Student: What surface does this minibinder cover on its target, non-specific lipid-transfer protein 3 from Prunus dulcis?

The target is: KAMAAVSCGQVVNNLTPCINYVANGGALNPSCCTGVRSLYSLAQTTADRQSICNCLKQAVNGIPYTNANAGLAAGLPGKCGVNIPYKISPSTDCKSIK

The 76-residue starting binder is: DAERFIHGVARFAARVGAEEVSEEDPELGRRYLALYERFKDDLEKMVLMMELYVAFLQSDETVEELVEALERELEQ

The two are predicted to dock like this:
């Protein structure tokens, strides 16, 4: 088997439990943090991290994604105990992620 | 407006599912996409479609079983 970079299916699978938190705030579903940590672990190469970035940018394109939604999403890695040295946002240059 | 955000994410998930199903079986992919096009403006149906796709990803179901379940559940 040759494994391509992390797919958008894998992103959706892991981050779906986070949707209500990013939409509304409030309680953070423990399954959301499990998914965040799993996706972090899957991202083993620069290409993996760039693929995840591109998928997330595609997800927010055309959605009414507010500054509040973006703030909640940006805070998720820290709330889930994951040290990500770069921010994921609609404006992130995915090609710059190493 | 949480509902519009959730609706948009669910529609994105449906497009991801259609693409991935199509890569495995183009006929099943066309059936998947037809369900998306038919129901894309219905929040409840799009959330259900997303939930069934995620459950499929975590299961032993075949792509054919996923598409048949979607047709059964969305068309009620």
């Amino acid at each position: 088997k040759a494994m391509a970079a992390v797919s958008c299916g894998q992103v959706v699978n892991n981050l779906t439990p986070c949707i209500n938190y990013v939409a509304n705030g409030g309680a953070l579903n423990p399954s959301c943090c499990t998914g965040v940590r799993s996706l972090y672990s899957l991202a083993q190469t620069t290409a993996d991290r760039q693929s995840i970035c591109n998928c997330l940018k595609q997800a927010v394109n055309g959605i009414p994604y507010t500054n509040a939604n973006a703030g909640l999403a940006a805070g998720l890695p820290g709330k889930c105990g994951v040290n990500i040295p770069y921010k994921i946002s609609p404006s992130t240059d995915c090609k710059s992620i190493k | 407006d949480a509902e519009r955000f959730i609706h948009g994410v669910a529609r994105f998930a449906a497009r991801v599912g259609a693409e991935e199903v199509s890569e495995e079986d183009p006929e099943l992919g066309r059936r998947y996409l037809a369900l998306y096009e038919r129901f894309k403006d219905d929040l409840e149906k799009m959330v259900l479609m997303m939930e069934l796709y995620v459950a499929f990803l975590q299961s032993d179901e075949t792509v054919e079983e996923l598409v048949e379940a979607l047709e059964r559940e969305l068309e009620q």

Tutor: It covers a largely helical face, formed by target residues from C8 to A23 and from C55 to N69, including a loop that carries I63, P64 and Y65. The binder's first helix lays F5, I6, V9, F12 and V16 across it, and its third helix adds M50, V54, L57 and Q58. All the structures and binding effects here are computed, not measured.

Student: How does the first candidate, R30E/E61Q, fare?

Tutor: Predicted binding is essentially unchanged. Binder position 30, in helix 2, reverses its charge, and position 61, in a loop, becomes neutral. Neither holds a contact with the target before or after, so the starting design remains the incumbent, the one to beat.

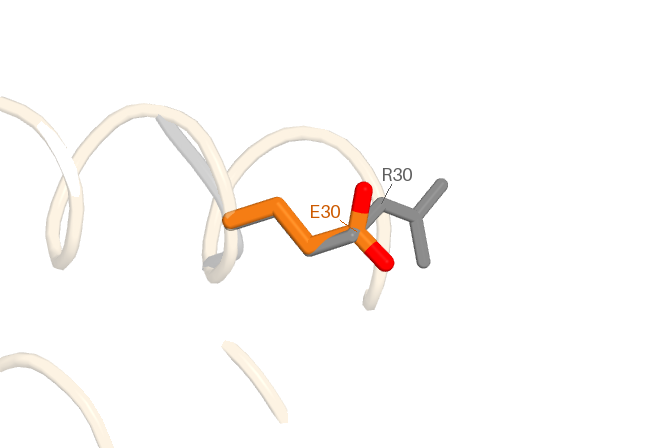
R30E is shown with the old side chain gray and the new one orange; target residues, blue in close-ups, are too distant to appear here. In every panel, a dashed line is a polar contact in that particular model; the text goes by what most predictions agree on, which may be fewer bonds.

Student: What about G8K/V16I, both in helix 1?

Tutor: It ranks lower. Binder G8 only grazes target I63, whereas lysine rests against it and hydrogen-bonds to the backbone of target N61. Binder I16 meets target C8, as valine does. Elsewhere, despite additions such as a salt bridge from binder E23 to target K1, binder F5 loses target Y65 and N69, and binder E20 loses its hydrogen bond to the backbone of target G9. The extra bulk may shift the helix, though either mutation could be responsible.

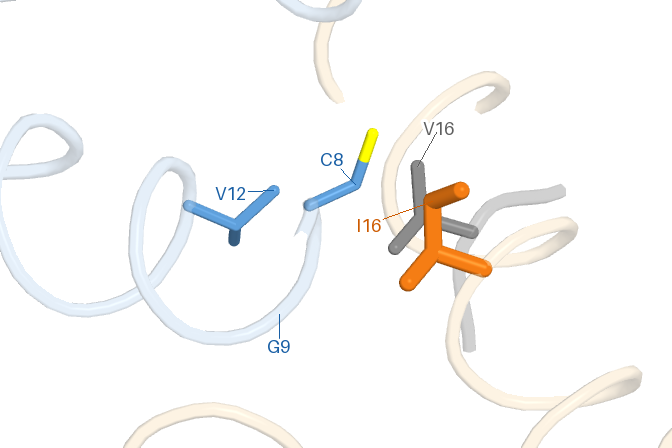
Binder mutation V16I is shown beside target C8, G9 and V12.

Student: And E19K/L43F?

Tutor: That gives a slight predicted gain and becomes the incumbent. Binder position 19 in helix 1 turns from acidic to basic, and position 43 in helix 3 becomes aromatic. Neither engages the target in either form, so the contacts do not explain the gain.

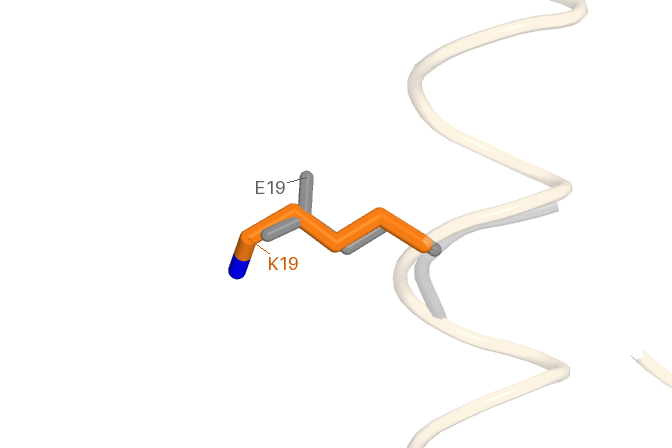
Binder mutation E19K is shown with no target residue near enough to draw.

Student: What happens with I6W/E20L?

Tutor: It ranks far worse. In the incumbent, binder I6 nestles against target I19 and A23, while E20, further along helix 1, hydrogen-bonds to the backbone of target G9. The candidate cannot be placed reliably on the target, so its contacts are unknown. Tryptophan may be too bulky, and leucine's side chain cannot make that hydrogen bond, but the effects are not separable.

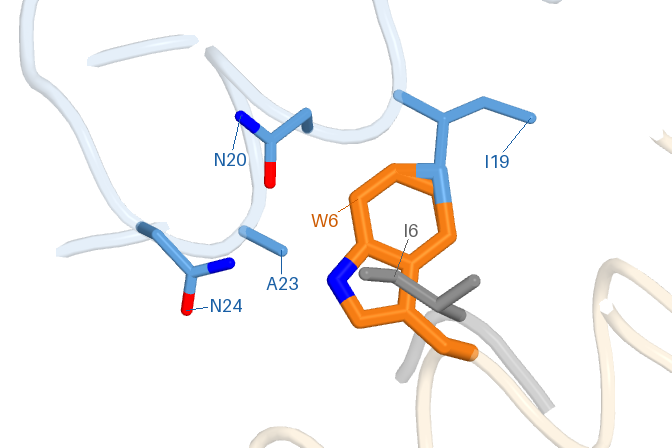
Binder mutation I6W appears with target I19, N20, A23 and N24.

Student: How does Y53F/E75F compare?

Tutor: It ranks slightly higher, and both mutations are carried forward. Binder Y53 in helix 3 brushes target G9; without the hydroxyl, F53 has no lasting contact. Position 75 in helix 4 stays off the interface, and binder M50 loses target T16. Nothing in those contacts accounts for the improvement.

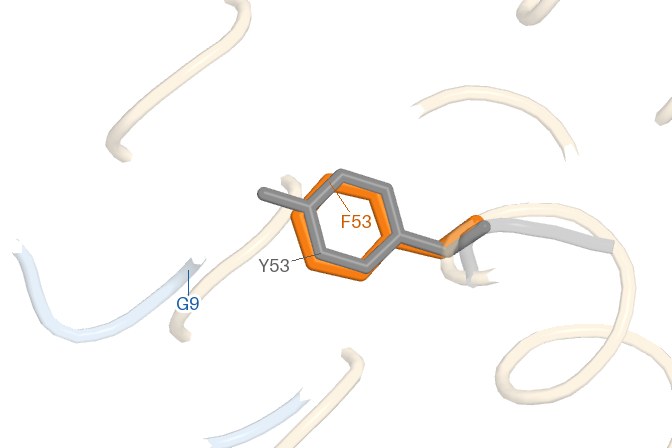
Binder mutation Y53F is drawn near target G9.

Student: What does F5Q/G8L do?

Tutor: It brings a large predicted loss. The ring of binder F5 spans target V22 and A23 on one side and I63, Y65 and N69 on the other. Glutamine keeps I63 and N69, hydrogen-bonding to the latter, but gives up the rest. Binder L8 adds packing against target G62 and I63. A plausible reading is that these additions cannot replace a broad aromatic surface, although leucine may also crowd the target's loop.

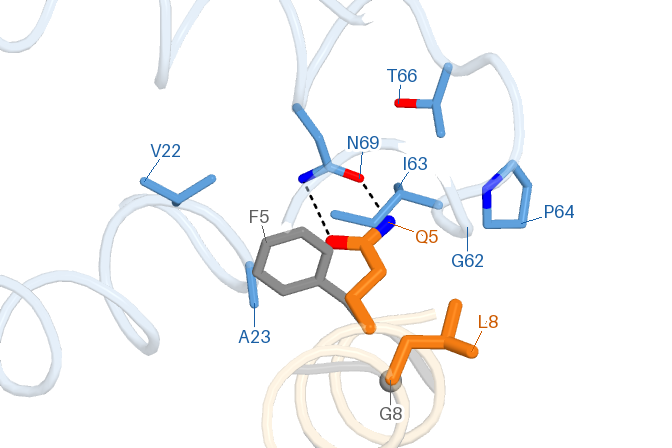
Binder mutations F5Q/G8L are shown among target V22, A23, G62, I63, P64, T66 and N69.

Student: Where does D42S/E61Q land?

Tutor: About level with the incumbent, which stays. Both mutations remove negative charges from binder loops that have no stable contact with the target either way. Binder M50 regains target T16 and binder F53 reaches target V12, without an evident benefit.

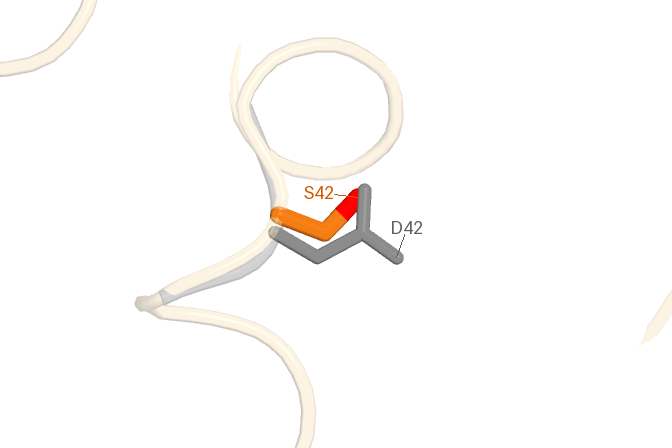
Binder mutation D42S is shown with no target residue in drawing range.

Student: And I6L/E20M?

Tutor: Predicted binding is sharply reduced. Leucine is as large as isoleucine but branches differently, and binder L6 only skims target I19 and no longer reaches A23. Binder M20 lies against target G9 without the backbone hydrogen bond. Binder A2 also loses target A23, although binder V9 and F12 pick up target I63. Shape at position 6, polarity at position 20, or both may matter.

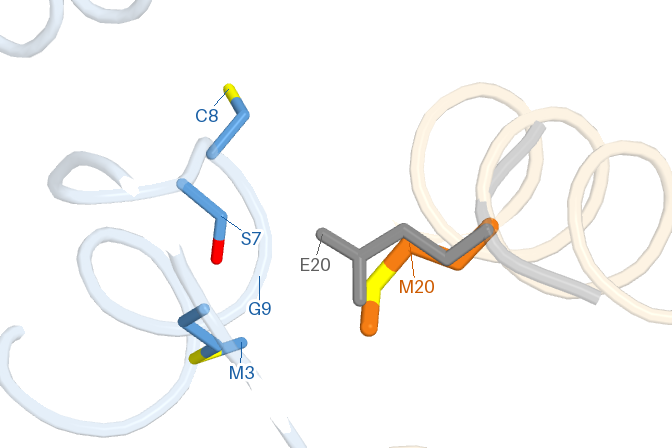
Binder mutation E20M is shown with target M3, S7, C8 and G9.

Student: What comes of A18L/A55K?

Tutor: It ranks about the same and is not kept. These binder positions, in helices 1 and 3, stay clear of the target even with longer side chains. A little packing appears elsewhere, such as binder A13 against target V12, while binder E20 loses its hydrogen bond to target G9. That suggests the bond is either dispensable or can be compensated for.

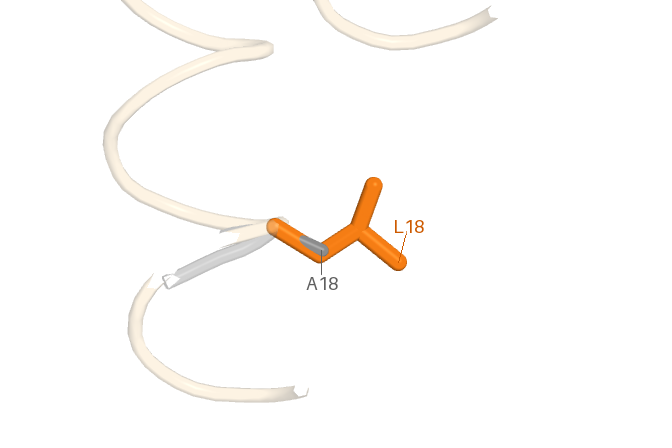
Binder mutation A18L appears without any target residue close enough to include.

Student: How about R4F/E20M?

Tutor: This one ranks worse. In helix 1, binder R4 makes only glancing contact with target P64, and phenylalanine settles against it, as aromatic rings often do with proline. Binder M20, however, hardly reaches target G9 and cannot replace the glutamate's hydrogen bond. Among other shifts, binder F5 loses target I63. Every candidate replacing E20 so far ranks lower, which hints that glutamate suits the site, but each carries another mutation too.

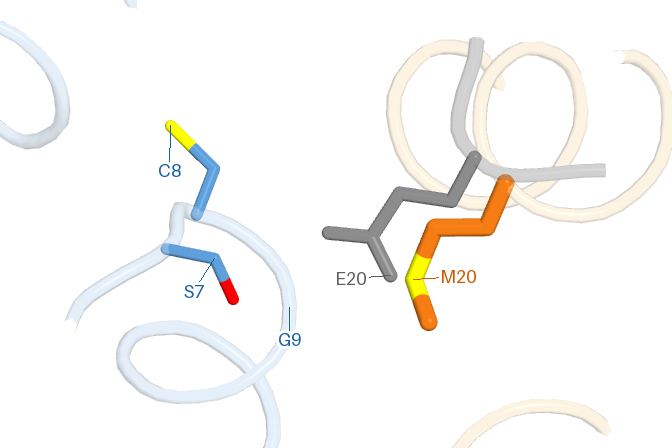
Binder mutation E20M is drawn beside target S7, C8 and G9.

Student: What is the result for A2I/F5Y?

Tutor: A predicted loss. Binder I2, near the start of helix 1, keeps target A23 and adds N24, while Y5 touches the same target residues as phenylalanine. Binder I6 loses target I19, though other contacts form. The contacts give no clear explanation; burying tyrosine's hydroxyl may be costly, or the larger residue at position 2 may nudge the helix.

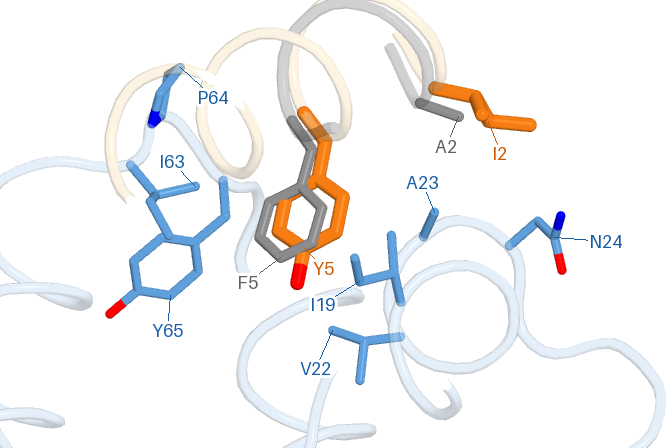
Binder mutations A2I/F5Y appear with target I19, V22, A23, N24, I63, P64 and Y65.

Student: And F5N/L57Y?

Tutor: It ranks far lower. Binder N5 retains target I63 and hydrogen-bonds to N69, but lets go of V22, A23 and Y65. In helix 3, binder Y57 keeps leucine's contacts with target G9 and N13, adds Q10, and hydrogen-bonds to target K1 and S7. As with glutamine at position 5, new hydrogen bonds seem a poor exchange for the ring's packing, though Y57 may carry its own cost.

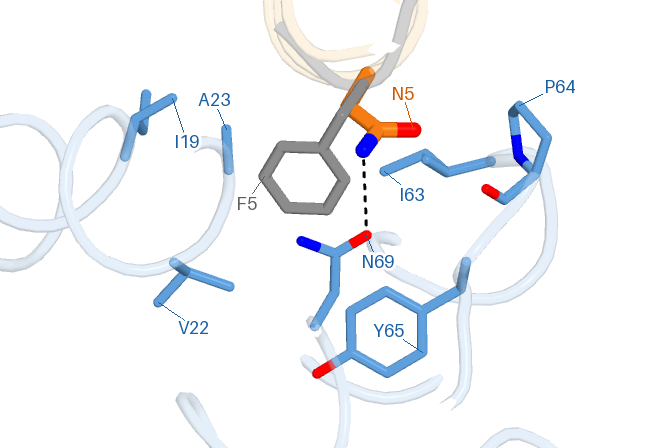
Binder mutation F5N is shown among target I19, V22, A23, I63, P64, Y65 and N69.

Student: How does F5Y/F12V do?

Tutor: Predicted binding is greatly reduced. In the incumbent, binder F12, midway along helix 1, bridges target C8 and V12 on one helix and C55, Q58 and A59 on another. No trustworthy arrangement emerges for the candidate. Valine is probably too short to span that gap, and tyrosine alters the other broad contact, at binder F5, at the same time.

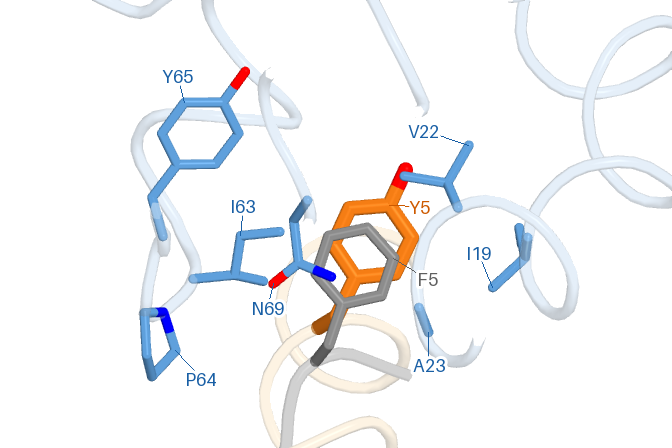
Binder mutation F5Y is drawn with target I19, V22, A23, I63, P64, Y65 and N69.

Student: What about E51A/E61Q?

Tutor: Predicted binding is improved, and this becomes the incumbent. Neither binder position 51 in helix 3 nor loop position 61 holds a target contact before or after. Elsewhere, binder V9 and F12 gain target I63, and binder F53 gains target G9, so the effect may be indirect, though those contacts also occur in lower-ranking candidates. E61Q appears earlier without a gain, which points toward E51A but does not isolate it.

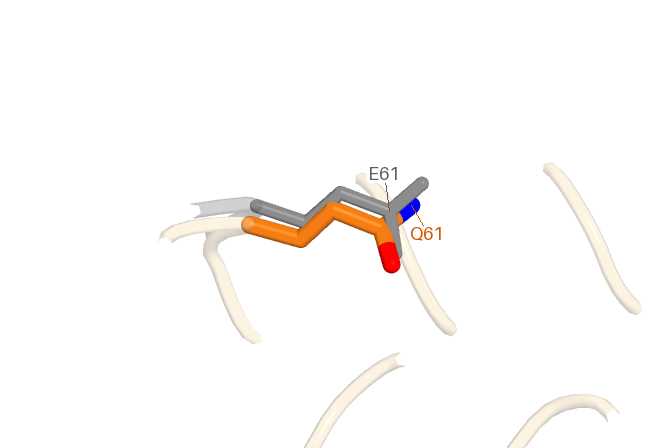
Binder mutation E61Q is shown with the target too far away to draw.

Student: How does I6A/V54I rank?

Tutor: Lower than the new incumbent. Binder V54 in helix 3 only brushes target V12, N13 and T16, and isoleucine makes fuller contact with V12 and N13. Meanwhile, binder A6 loses target A23 and scarcely reaches I19. The packing lost at position 6 may outweigh what is added, which would fit the result with leucine there.

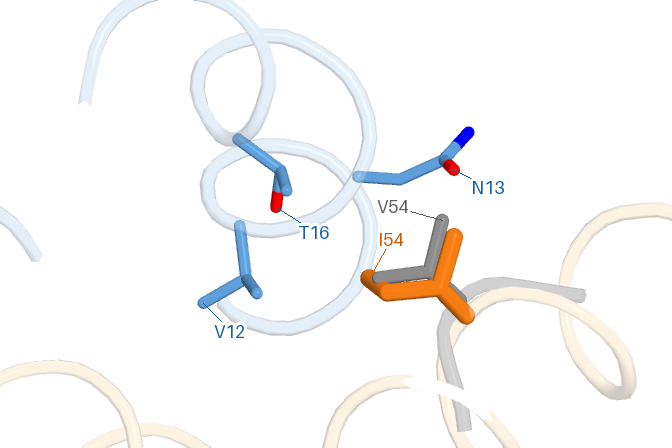
Binder mutation V54I appears beside target V12, N13 and T16.

Student: And F12L/V54H?

Tutor: The predicted loss is large. In the incumbent, binder F12 lies against target C8, C55, Q58, A59 and I63, and binder V54 sits lightly by target V12, N13 and T16. The candidate's placement is too uncertain to read new contacts. Leucine may fail to fill the ring's space, and histidine may be too large or polar for position 54.

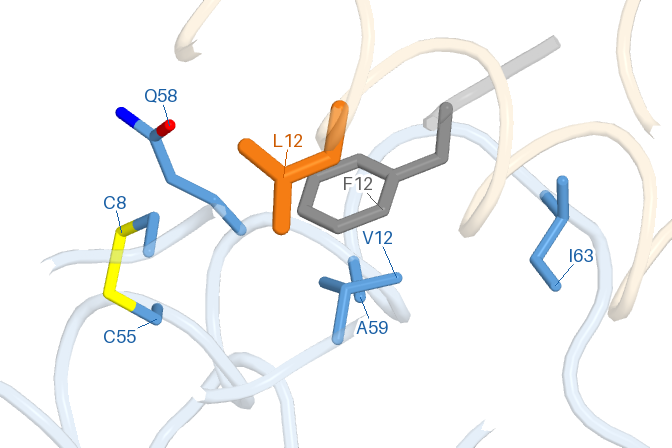
Binder mutation F12L is shown with target C8, V12, C55, Q58, A59 and I63.

Student: Which design ranks best overall?

Tutor: The one carrying E19K/L43F/E51A/Y53F/E61Q/E75F. It ranks far better than the start, and its interface is predicted with confidence. Of its mutated residues, only F53 rests against the target, at G9.

Its sequence is: DAERFIHGVARFAARVGAKEVSEEDPELGRRYLALYERFKDDFEKMVLMMALFVAFLQSDQTVEELVEALERELFQ

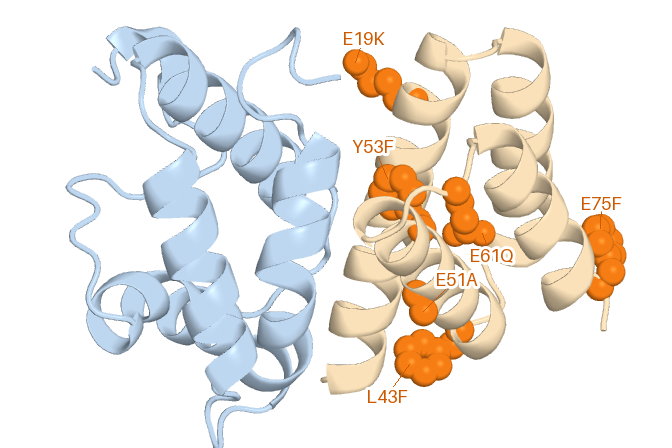
The whole final complex is shown with the target pale blue, the binder pale orange and the side chains that differ from the start as orange spheres.

Student: So what does this target want from a binder?

Tutor: The predictions favor a closely fitted hydrophobic stripe along helix 1. Binder F5 spans target V22, A23, I63, Y65 and N69, and binder F12 spans target C8, C55, Q58, A59 and I63, with phenylalanine preferred at both. They also favor isoleucine at binder position 6 against target I19 and A23, and glutamate at 20 by the backbone of target G9. Compact binder residues A2, G8, V9 and V16 complete that face. From helix 3, nonpolar M50, F53 and L57 cover target I19, G9 and N13, while binder Q58 hydrogen-bonds to that same N13.

Since the mutations come in pairs, each preference is an inference. Still, the predictions argue against polar replacements at binder position 5, smaller side chains at 12, reshaping 6, or nonpolar residues at 20, even when new contacts appear elsewhere. The predicted gains come from changes at or beyond the edge of the interface that leave this core intact.